Reviewing an antibody Fv against an F420-dependent oxidoreductase

A phenylalanine sits among aliphatic side chains, with a glutamate close by, at the binding site on this target, a TIGR03618 family F420-dependent PPOX class oxidoreductase from an Actinomycetes bacterium. All structures and effects described here are computed predictions, plausible but untested by experiment.

Target sequence: MSVMSSTNEKFLAILQGPYTGVLTTLFADGSPQSTPVWFLLDGDDVLFSTTAGAQKLRNIMGDGRATFAVYDPADDMSYVEVRGAIKISEDPTADTRDRIVQKHGYVDGSAFDAQGTQRFTLRLTPTKIIGR

Starting Fv: VH: QVQLQESGPGLVKPSETLSLTCAVSGYSLSRNDALGWIRQPPGKGLEWIGSISSSGSTYYNPSLKSRVTISVDTSKNQFSLKLSSVTAADTAVYYCAGRFKGQGKRDNWGQGTLVTVSS VL: QSVLTQPPSVSAAPGQKVTISCSGSSSEMRRFDTSWYQQLPGTAPKRLIYDDNKRPSGIPDRFSGSKSGTSATLGITGLQTGDEADYYCGTFDITTGRVFGGGTKLEIK

Here is the predicted structure of the unmutated complex.
């Protein structure tokens, strides 16, 4: 049984919503980097889309541990934090980008990227989900 | 159905440039497609040569990078490989390949073409 | 650069199961996904597994993949004579691109 499949319905509803969250990754010296991100719940995992050259991608290549926090802006006293590890995959057709932007109501994901942009999928597999 | 077909000379002299074209049919190339070249010396394993997006961003195997150029021509629905300064070690079956939107994470490969480097 | 090690050959009888291993020594294999490819005699390779353990559309579920650390495994159950082929693992290295293992010949006896 995965951590995601056993989490409560309130947390799942936040993770399915079209919200902006914060992904925290680690520099080589262990210090954190936090950036706002769009995301997608995909089965038991949380997906993000990044580009070649992004600092978060370099961080994950050295240390896959990460945390992701998100809340519904209409209910800012409630939030979810997902802790786990990230694996990287190629996304040469930018499918993860397109699925994410579609969740936020956009039809054409290619409008988000300059020509020649290379996309990667970040897959966060939870080891713990907490929140309020 | 997407199909890829390699074309080009099957025999190349040492020190000259190997030049191949891959024609794509059944699909119009876009900026999100991934296009690549892979080779396989006779009786040996696969070696990735490089990739290019339809928008022209290239990514090459470092062991070949100084000799490789991959380009795309979306108006002809084709992409190409040039490998300069060839030796007998470049004799191989050359495959073009692509990943296209809506293909369910499958790779699409051409049938391959043997290029022999010989004087 | 990454080196992916596979056994040169494996064999099994029709109807049985087999596993093929692929091991690497680089951190990039631990952070990046592994794919598996089947190359039937005289044909181009076909992708069997992506993202360590997922199957492209049309690949039957008797093909499976798994990965632990820098070691990946392709599993094939219900072996058929048409499964006799060369099998390659592959991974993506952000600096060098696609890297393939040396290949494993599956013999059905």
């Amino acid at each position: 049984m995965s951590v995601m499949s056993s989490t409560n319905e309130k947390f799942l509803a936040i993770l399915q919503g079209p919200y902006t969250g914060v992904l925290t990754t680690l520099f080589a010296d262990g210090s954190p980097q936090s950036t706002p991100v769009w995301f997608l719940l995909d089965g038991d995992d949380v997906l993000f889309s990044t580009t070649a050259g992004a600092q978060k991608l370099r961080n994950i290549m050295g240390d896959g541990r990460a945390t992701f926090a998100v809340y519904d802006p209409a209910d800012d006293m409630s939030y979810v934090e997902v802790r786990g590890a990230i694996k990287i995959s190629e996304d040469p057709t930018a499918d993860t980008r397109d699925r994410i932007v579609q969740k936020h109501g956009y039809v054409d994901g290619s409008a988000f990227d300059a020509q020649g942009t290379q996309r990667f999928t970040l897959r966060l597999t939870p080891t713990k989900i907490i929140g309020r | 159905q997407v199909q890829l077909q390699e074309s080009g000379p099957g025999l190349v002299k040492p020190s000259e440039t190997l030049s191949l074209t891959c024609a794509v049919s059944g699909y119009s190339l876009s900026r999100n497609d991934a296009l690549g070249w892979i080779r396989q010396p006779p009786g040996k394993g696969l070696e990735w040569i490089g990739s290019i997006s339809s928008s022209g961003s290239t990514y090459y195997n470092p062991s070949l990078k100084s000799r490789v150029t991959i380009s795309v021509d979306t108006s002809k629905n084709q992409f190409s490989l040039k490998l300069s300064s060839v030796t007998a070690a470049d004799t191989a079956v050359y495959y073009c390949a692509g990943r296209f939107k809506g293909q369910g994470k499958r790779d699409n490969w051409g049938q391959g073409t043997l290029v022999t480097v010989s004087s | 650069q990454s080196v992916l090690t596979q056994p040169p050959s494996v064999s099994a009888a029709p109807g049985q199961k087999v596993t093929i291993s692929c091991s690497g020594s680089s951190s990039e294999m631990r952070r990046f996904d592994t794919s598996w490819y089947q190359q039937l005699p005289g044909t181009a390779p076909k992708r069997l597994i992506y993202d360590d353990n997922k199957r492209p559309s049309g690949i039957p579920d008797r093909f499976s993949g798994s990965k632990s650390g820098t070691s990946a495994t392709l599993g094939i159950t219900g072996l058929q004579t048409g499964d006799e082929a060369d099998y390659y693992c592959g991974t993506f290295d952000i600096t060098t691109g696609r890297v393939f293992g040396g290949g494993t010949k599956l013999e059905i006896k």

HC and LC mark the binder's heavy and light chains, and unprefixed residues belong to the target. Numbering is sequential along each chain. The parent is the best design so far, initially the starting Fv.

Basically, LC p.Arg31Lys pushes predicted binding downward. In CDR-L1, the arginine hydrogen bonds to the Ile60 backbone and rests against Met61 and Gly64. Lysine keeps the Met61 packing and a main-chain bond with Ile88, but shifts its other hydrogen bond to the Met61 backbone and leaves Gly64. Positive charge alone appears insufficient here.

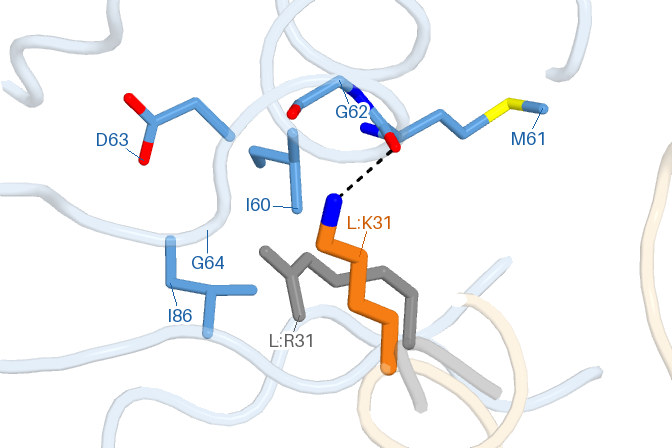
LC p.Arg31Lys beside Ile60, Met61 and Gly64, with the old side chain gray, the new one orange and target residues blue. Dashes in these pictures mark polar contacts in a single prediction; the text follows the consensus of the predictions, so the two can differ.

A quick pass on HC p.Ala34Leu/LC p.Phe92Arg predicts much weaker binding. The CDR-H1 alanine lies against Pro92, and the CDR-L3 phenylalanine against Glu90 and Phe120. The mutant cannot be placed reliably on the target. Crowding at the proline and loss of aromatic packing are both possible causes.

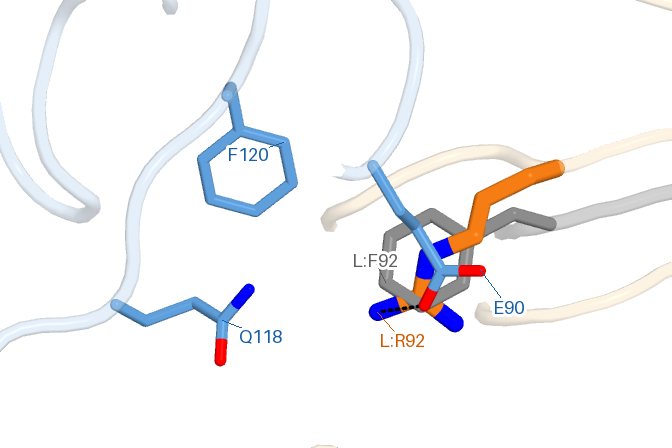
LC p.Phe92Arg with target Glu90, Gln118 and Phe120.

With the parent as the baseline, HC p.Ala34Trp/LC p.Phe32Lys keeps predicted affinity about level. Tryptophan still meets Pro92, while the CDR-L1 lysine trades Ile88 and Phe120 for Met61. LC Asp33 loses its main-chain bond with Ile88 but gains a salt bridge to Lys87 and a hydrogen bond to Ser89, which may compensate. Neither mutation is kept.

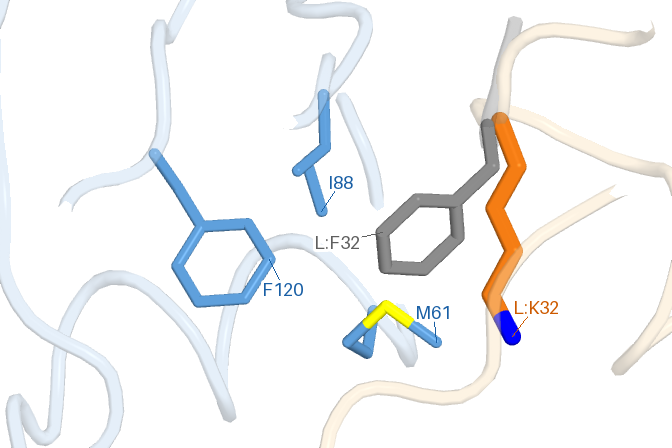
LC p.Phe32Lys with target Met61, Ile88 and Phe120.

LC p.Arg98Gln basically leaves modelled binding where it was. This CDR-L3 position gives up its salt bridge to Glu90, but HC Arg99 still pairs with that carboxylate, and CDR-H2 gains backbone hydrogen bonds to Pro92 and Gly116. Either could cushion the loss. The parent stays.

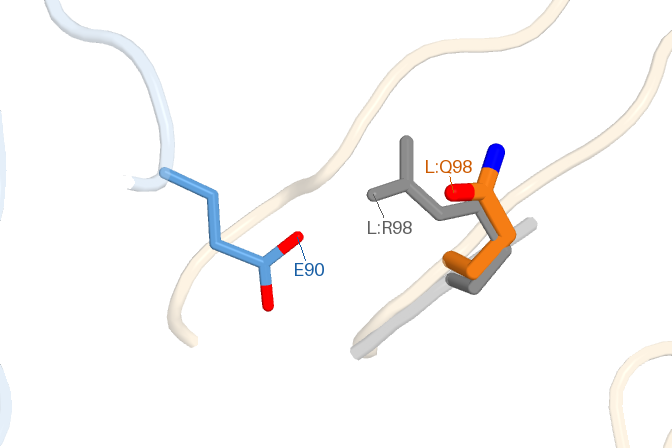
LC p.Arg98Gln with target Glu90.

At a glance, LC p.Arg31Tyr seems to hurt predicted binding. No dependable pose emerges to show what replaces the arginine's contacts with Ile60, Met61 and Gly64. A rigid ring may fit poorly where this target helix gives way to a loop.

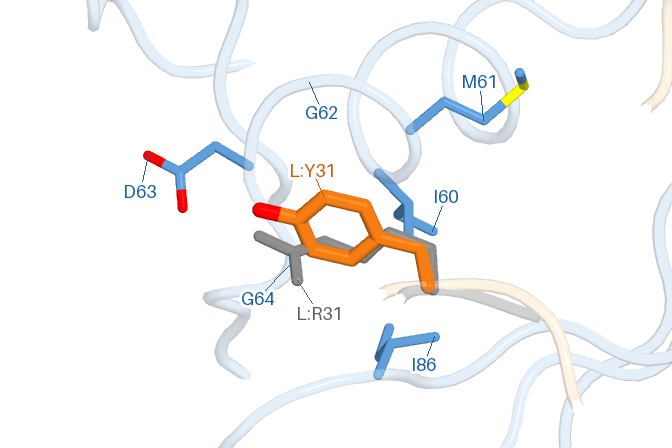
LC p.Arg31Tyr with target Ile60, Met61 and Gly64.

Relative to the parent, HC p.Ser55Arg/LC p.Phe92Ile sharply lowers computed affinity. The CDR-H2 serine touches Gln115 and hydrogen bonds to the Gly116 backbone. Arginine adds bulk there, while isoleucine removes the ring beside Phe120. The mutant's placement is uncertain, and the two effects cannot be separated.

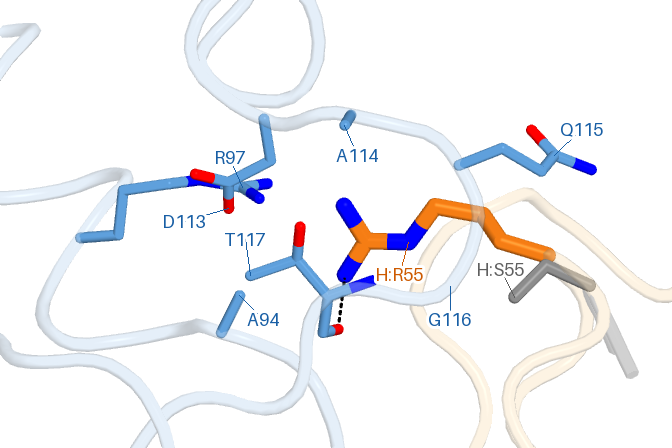
HC p.Ser55Arg with target Gln115, Gly116 and Thr117.

In essence, HC p.Ser55Thr moves predicted binding neither way. Threonine retains the Gln115 contact and the bond to Gly116, as suits another small hydroxyl side chain. Its extra methyl brings no evident benefit, and serine stays.

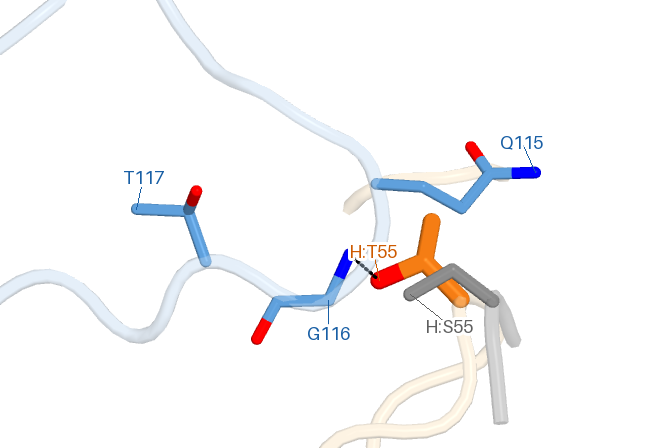
HC p.Ser55Thr with target Gln115, Gly116 and Thr117.

A quick look at HC p.Lys101Leu/LC p.Asp51Ile finds weaker modelled binding. The CDR-H3 lysine bridges to Asp95 and Asp98 and hydrogen bonds to the Thr93 backbone, none of which a leucine side chain can do. The CDR-L2 aspartate only grazes Ser89. That makes the lysine the likelier loss, though the mutant has no trustworthy pose and neither mutation is tested alone.

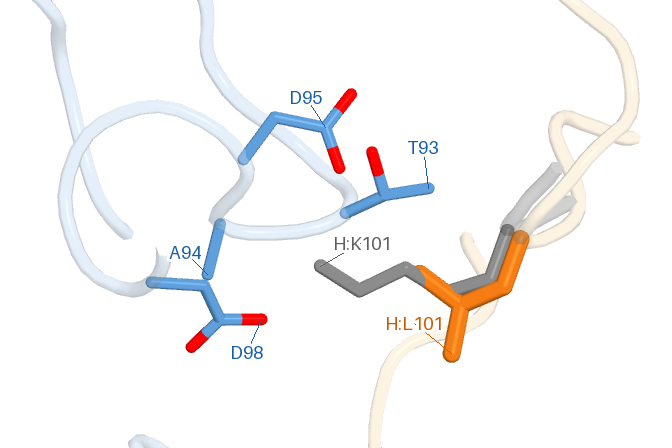
HC p.Lys101Leu laid onto the parent's pose, with target Thr93, Asp95 and Asp98.

Against the parent, HC p.Ser55Thr/LC p.Phe92Leu greatly lowers expected affinity. No convincing bound arrangement is found. Since the threonine is neutral by itself, suspicion falls on the leucine. Hydrophobicity without a flat ring is apparently not enough against Glu90 and Phe120, a reading that also fits the arginine and isoleucine mutants at this position.

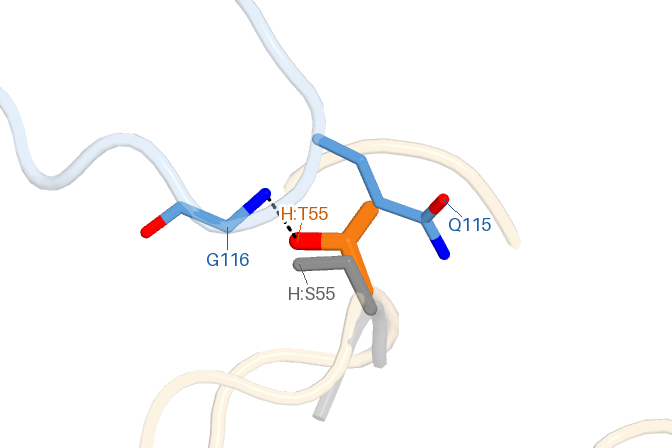
HC p.Ser55Thr with target Gln115 and Gly116.

Basically, LC p.Arg98Lys leaves predicted binding unmoved. Lysine preserves the salt bridge to Glu90, although HC Arg99 loses its own. Taken with the glutamine mutant, this suggests that Glu90 does not need both arginines as partners. The parent is unchanged.

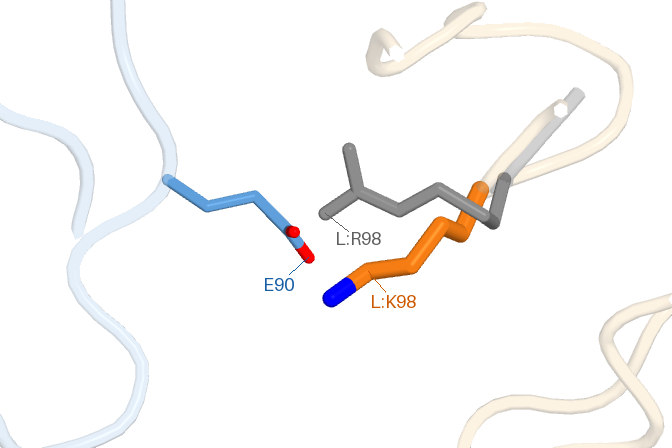
LC p.Arg98Lys with target Glu90.

On a quick pass, HC p.Lys105Gly/LC p.Glu28Val seems to hurt computed binding. The CDR-H3 lysine's salt bridge to Asp95 disappears, as does the CDR-L1 glutamate's faint contact with Met61. HC Lys101 and HC Ser55 also lose their bonds to the target backbone. Lost charge pairing or a looser CDR-H3 could be responsible, but the valine may contribute.

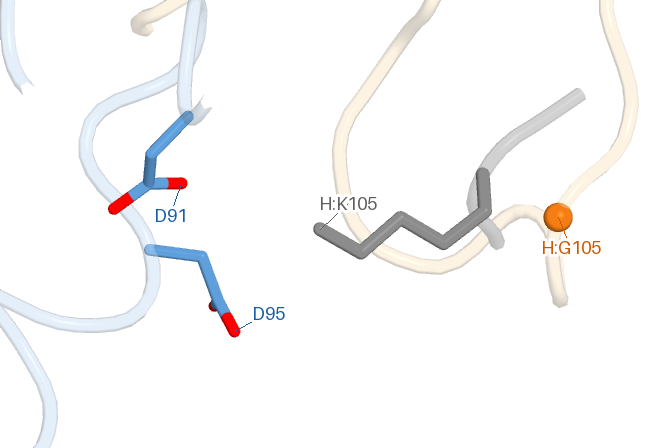
HC p.Lys105Gly with target Asp91 and Asp95.

With the parent as the baseline, LC p.Arg31Ile holds predicted affinity steady. Isoleucine gives up the Ile60 hydrogen bond but nestles against Met61 and Ile88. It keeps its own main-chain bond with Ile88, while LC Asp33 loses its equivalent. Branched aliphatic packing may make up for arginine's contacts in a way that lysine and tyrosine do not. Arginine is retained.

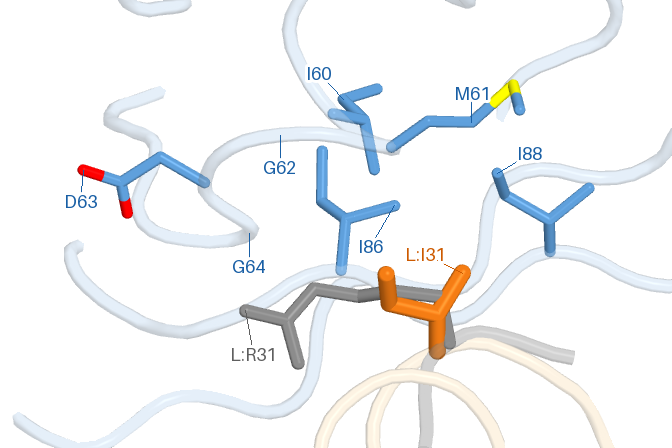
LC p.Arg31Ile with target Ile60, Met61 and Ile88.

Put simply, LC p.Asp33Thr pushes predicted binding upward, and this mutant becomes the parent. Both CDR-L1 residues make a main-chain bond with Ile88 and lean on Ser89, so the contacts do not explain the gain. Threonine's preference for extended backbones might suit pairing with this target strand.

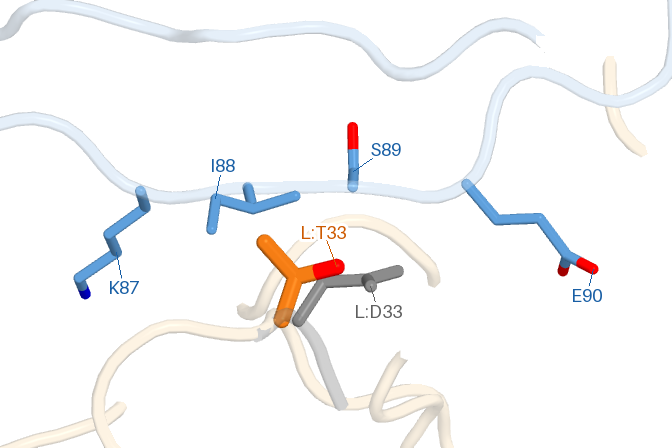
LC p.Asp33Thr with target Lys87, Ile88 and Ser89.

At first look, LC p.Phe92Tyr seems to help modelled binding, and it is carried forward. The ring still lies against Glu90 and Phe120, and the added hydroxyl offers a hydrogen bond to Gln118. Elsewhere, HC Tyr59 gains a bond to the Gly116 backbone and LC Asp51 a salt bridge to Arg123. Unlike arginine, isoleucine or leucine, tyrosine preserves the aromatic face while adding a polar anchor, which probably accounts for the benefit.

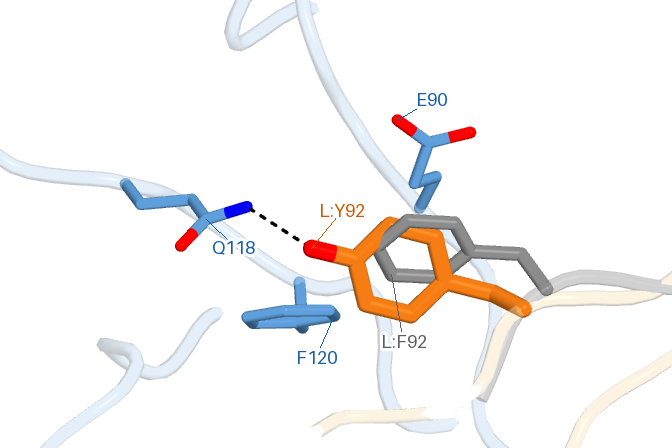
LC p.Phe92Tyr with target Glu90, Gln118 and Phe120.

Compared with this parent, HC p.Asn32Trp lowers predicted affinity steeply. The CDR-H1 asparagine only brushes the target, whereas tryptophan presses against Thr93, Ala94, Arg97 and Ser110. However, HC Tyr59 loses its Gly116 bond, LC Arg31 comes away from Ile60 and Gly64, and LC Lys67 approaches the like-charged Lys87. The bulky ring may win local contact by shifting the rest of the Fv.

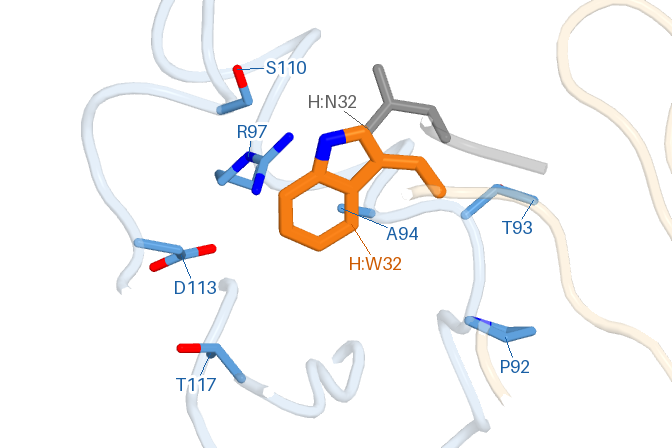
HC p.Asn32Trp with target Thr93, Ala94, Arg97 and Ser110.

Basically, HC p.Ala34Asp/LC p.Ile94Met pushes computed binding upward, and both mutations join the parent. Aspartate keeps the Pro92 contact, and the CDR-L3 methionine covers Met61 and Phe120 as isoleucine does. HC Asn32 gains a hydrogen bond to Arg97, while those from HC Tyr59 to Gly116 and LC Asp51 to Ser89 lapse. Flexible methionine may fit the patch better, or aspartate may reposition CDR-H1, but neither can be credited alone.

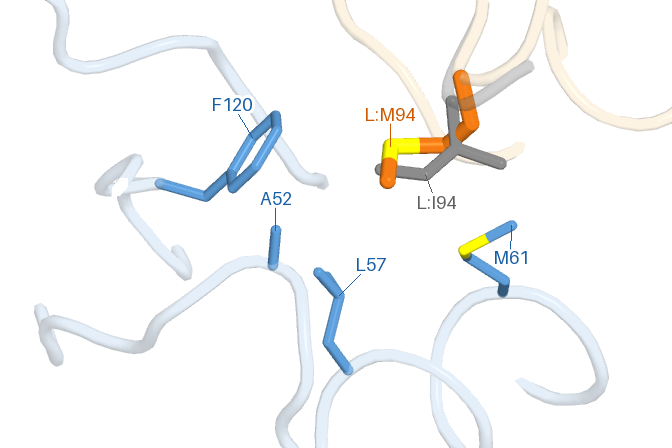
LC p.Ile94Met with target Leu57, Met61 and Phe120.

A quick pass on HC p.Ser57Asp predicts little change in binding. This CDR-H2 position keeps its hydrogen bond to the Gly116 backbone and adds some packing there, with no evident reward. Serine stays.

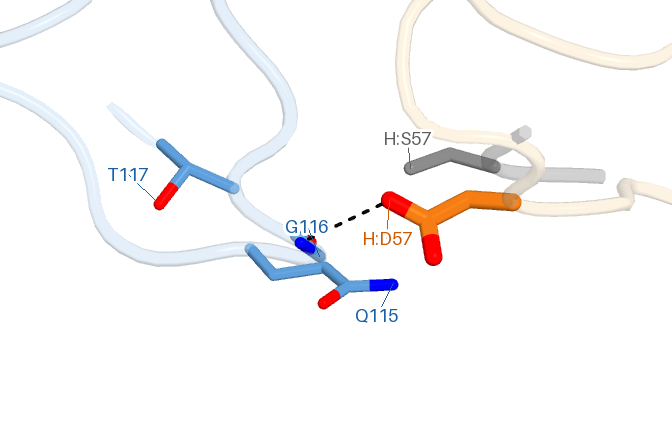
HC p.Ser57Asp with target Gln115, Gly116 and Thr117.

The best design overall is HC p.Ala34Asp/LC p.Asp33Thr/LC p.Phe92Tyr/LC p.Ile94Met. It is predicted to bind far better than the starting Fv, with a confidently modelled interface.

Final Fv: VH: QVQLQESGPGLVKPSETLSLTCAVSGYSLSRNDDLGWIRQPPGKGLEWIGSISSSGSTYYNPSLKSRVTISVDTSKNQFSLKLSSVTAADTAVYYCAGRFKGQGKRDNWGQGTLVTVSS VL: QSVLTQPPSVSAAPGQKVTISCSGSSSEMRRFTTSWYQQLPGTAPKRLIYDDNKRPSGIPDRFSGSKSGTSATLGITGLQTGDEADYYCGTYDMTTGRVFGGGTKLEIK

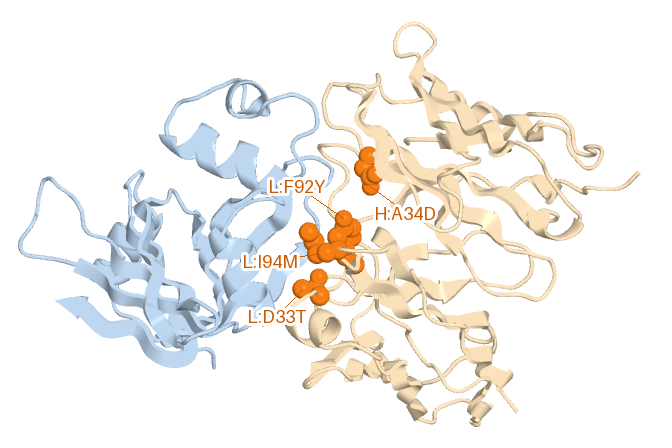
The whole final complex, with the target pale blue, the binder pale orange and side chains that differ from the start as orange spheres.

For this target, the predictions favor an aromatic ring at LC 92 against Glu90 and Phe120, preferably a tyrosine that reaches Gln118. Around it, LC Phe32 and LC Met94 cover Met61 and Phe120, with the methionine supported only in combination with HC Asp34 at Pro92. CDR-L1 pairs its backbone with Ile88, and does best with threonine at LC 33 and arginine or isoleucine at LC 31.

The favored interface also matches the target's charges. HC Lys101 faces Asp95 and Asp98, LC Asp52 meets Lys87, and LC Asp51 meets Arg123. LC Arg98 pairs with Glu90, though lysine or glutamine is tolerated in the starting design. Serine or threonine at HC 55 suffices beside Gln115 and Gly116. The predictions argue against nonaromatic residues at LC 92, tryptophan at HC 32, and lysine or tyrosine at LC 31. On the weaker evidence of paired mutations, they also discourage removing either CDR-H3 lysine.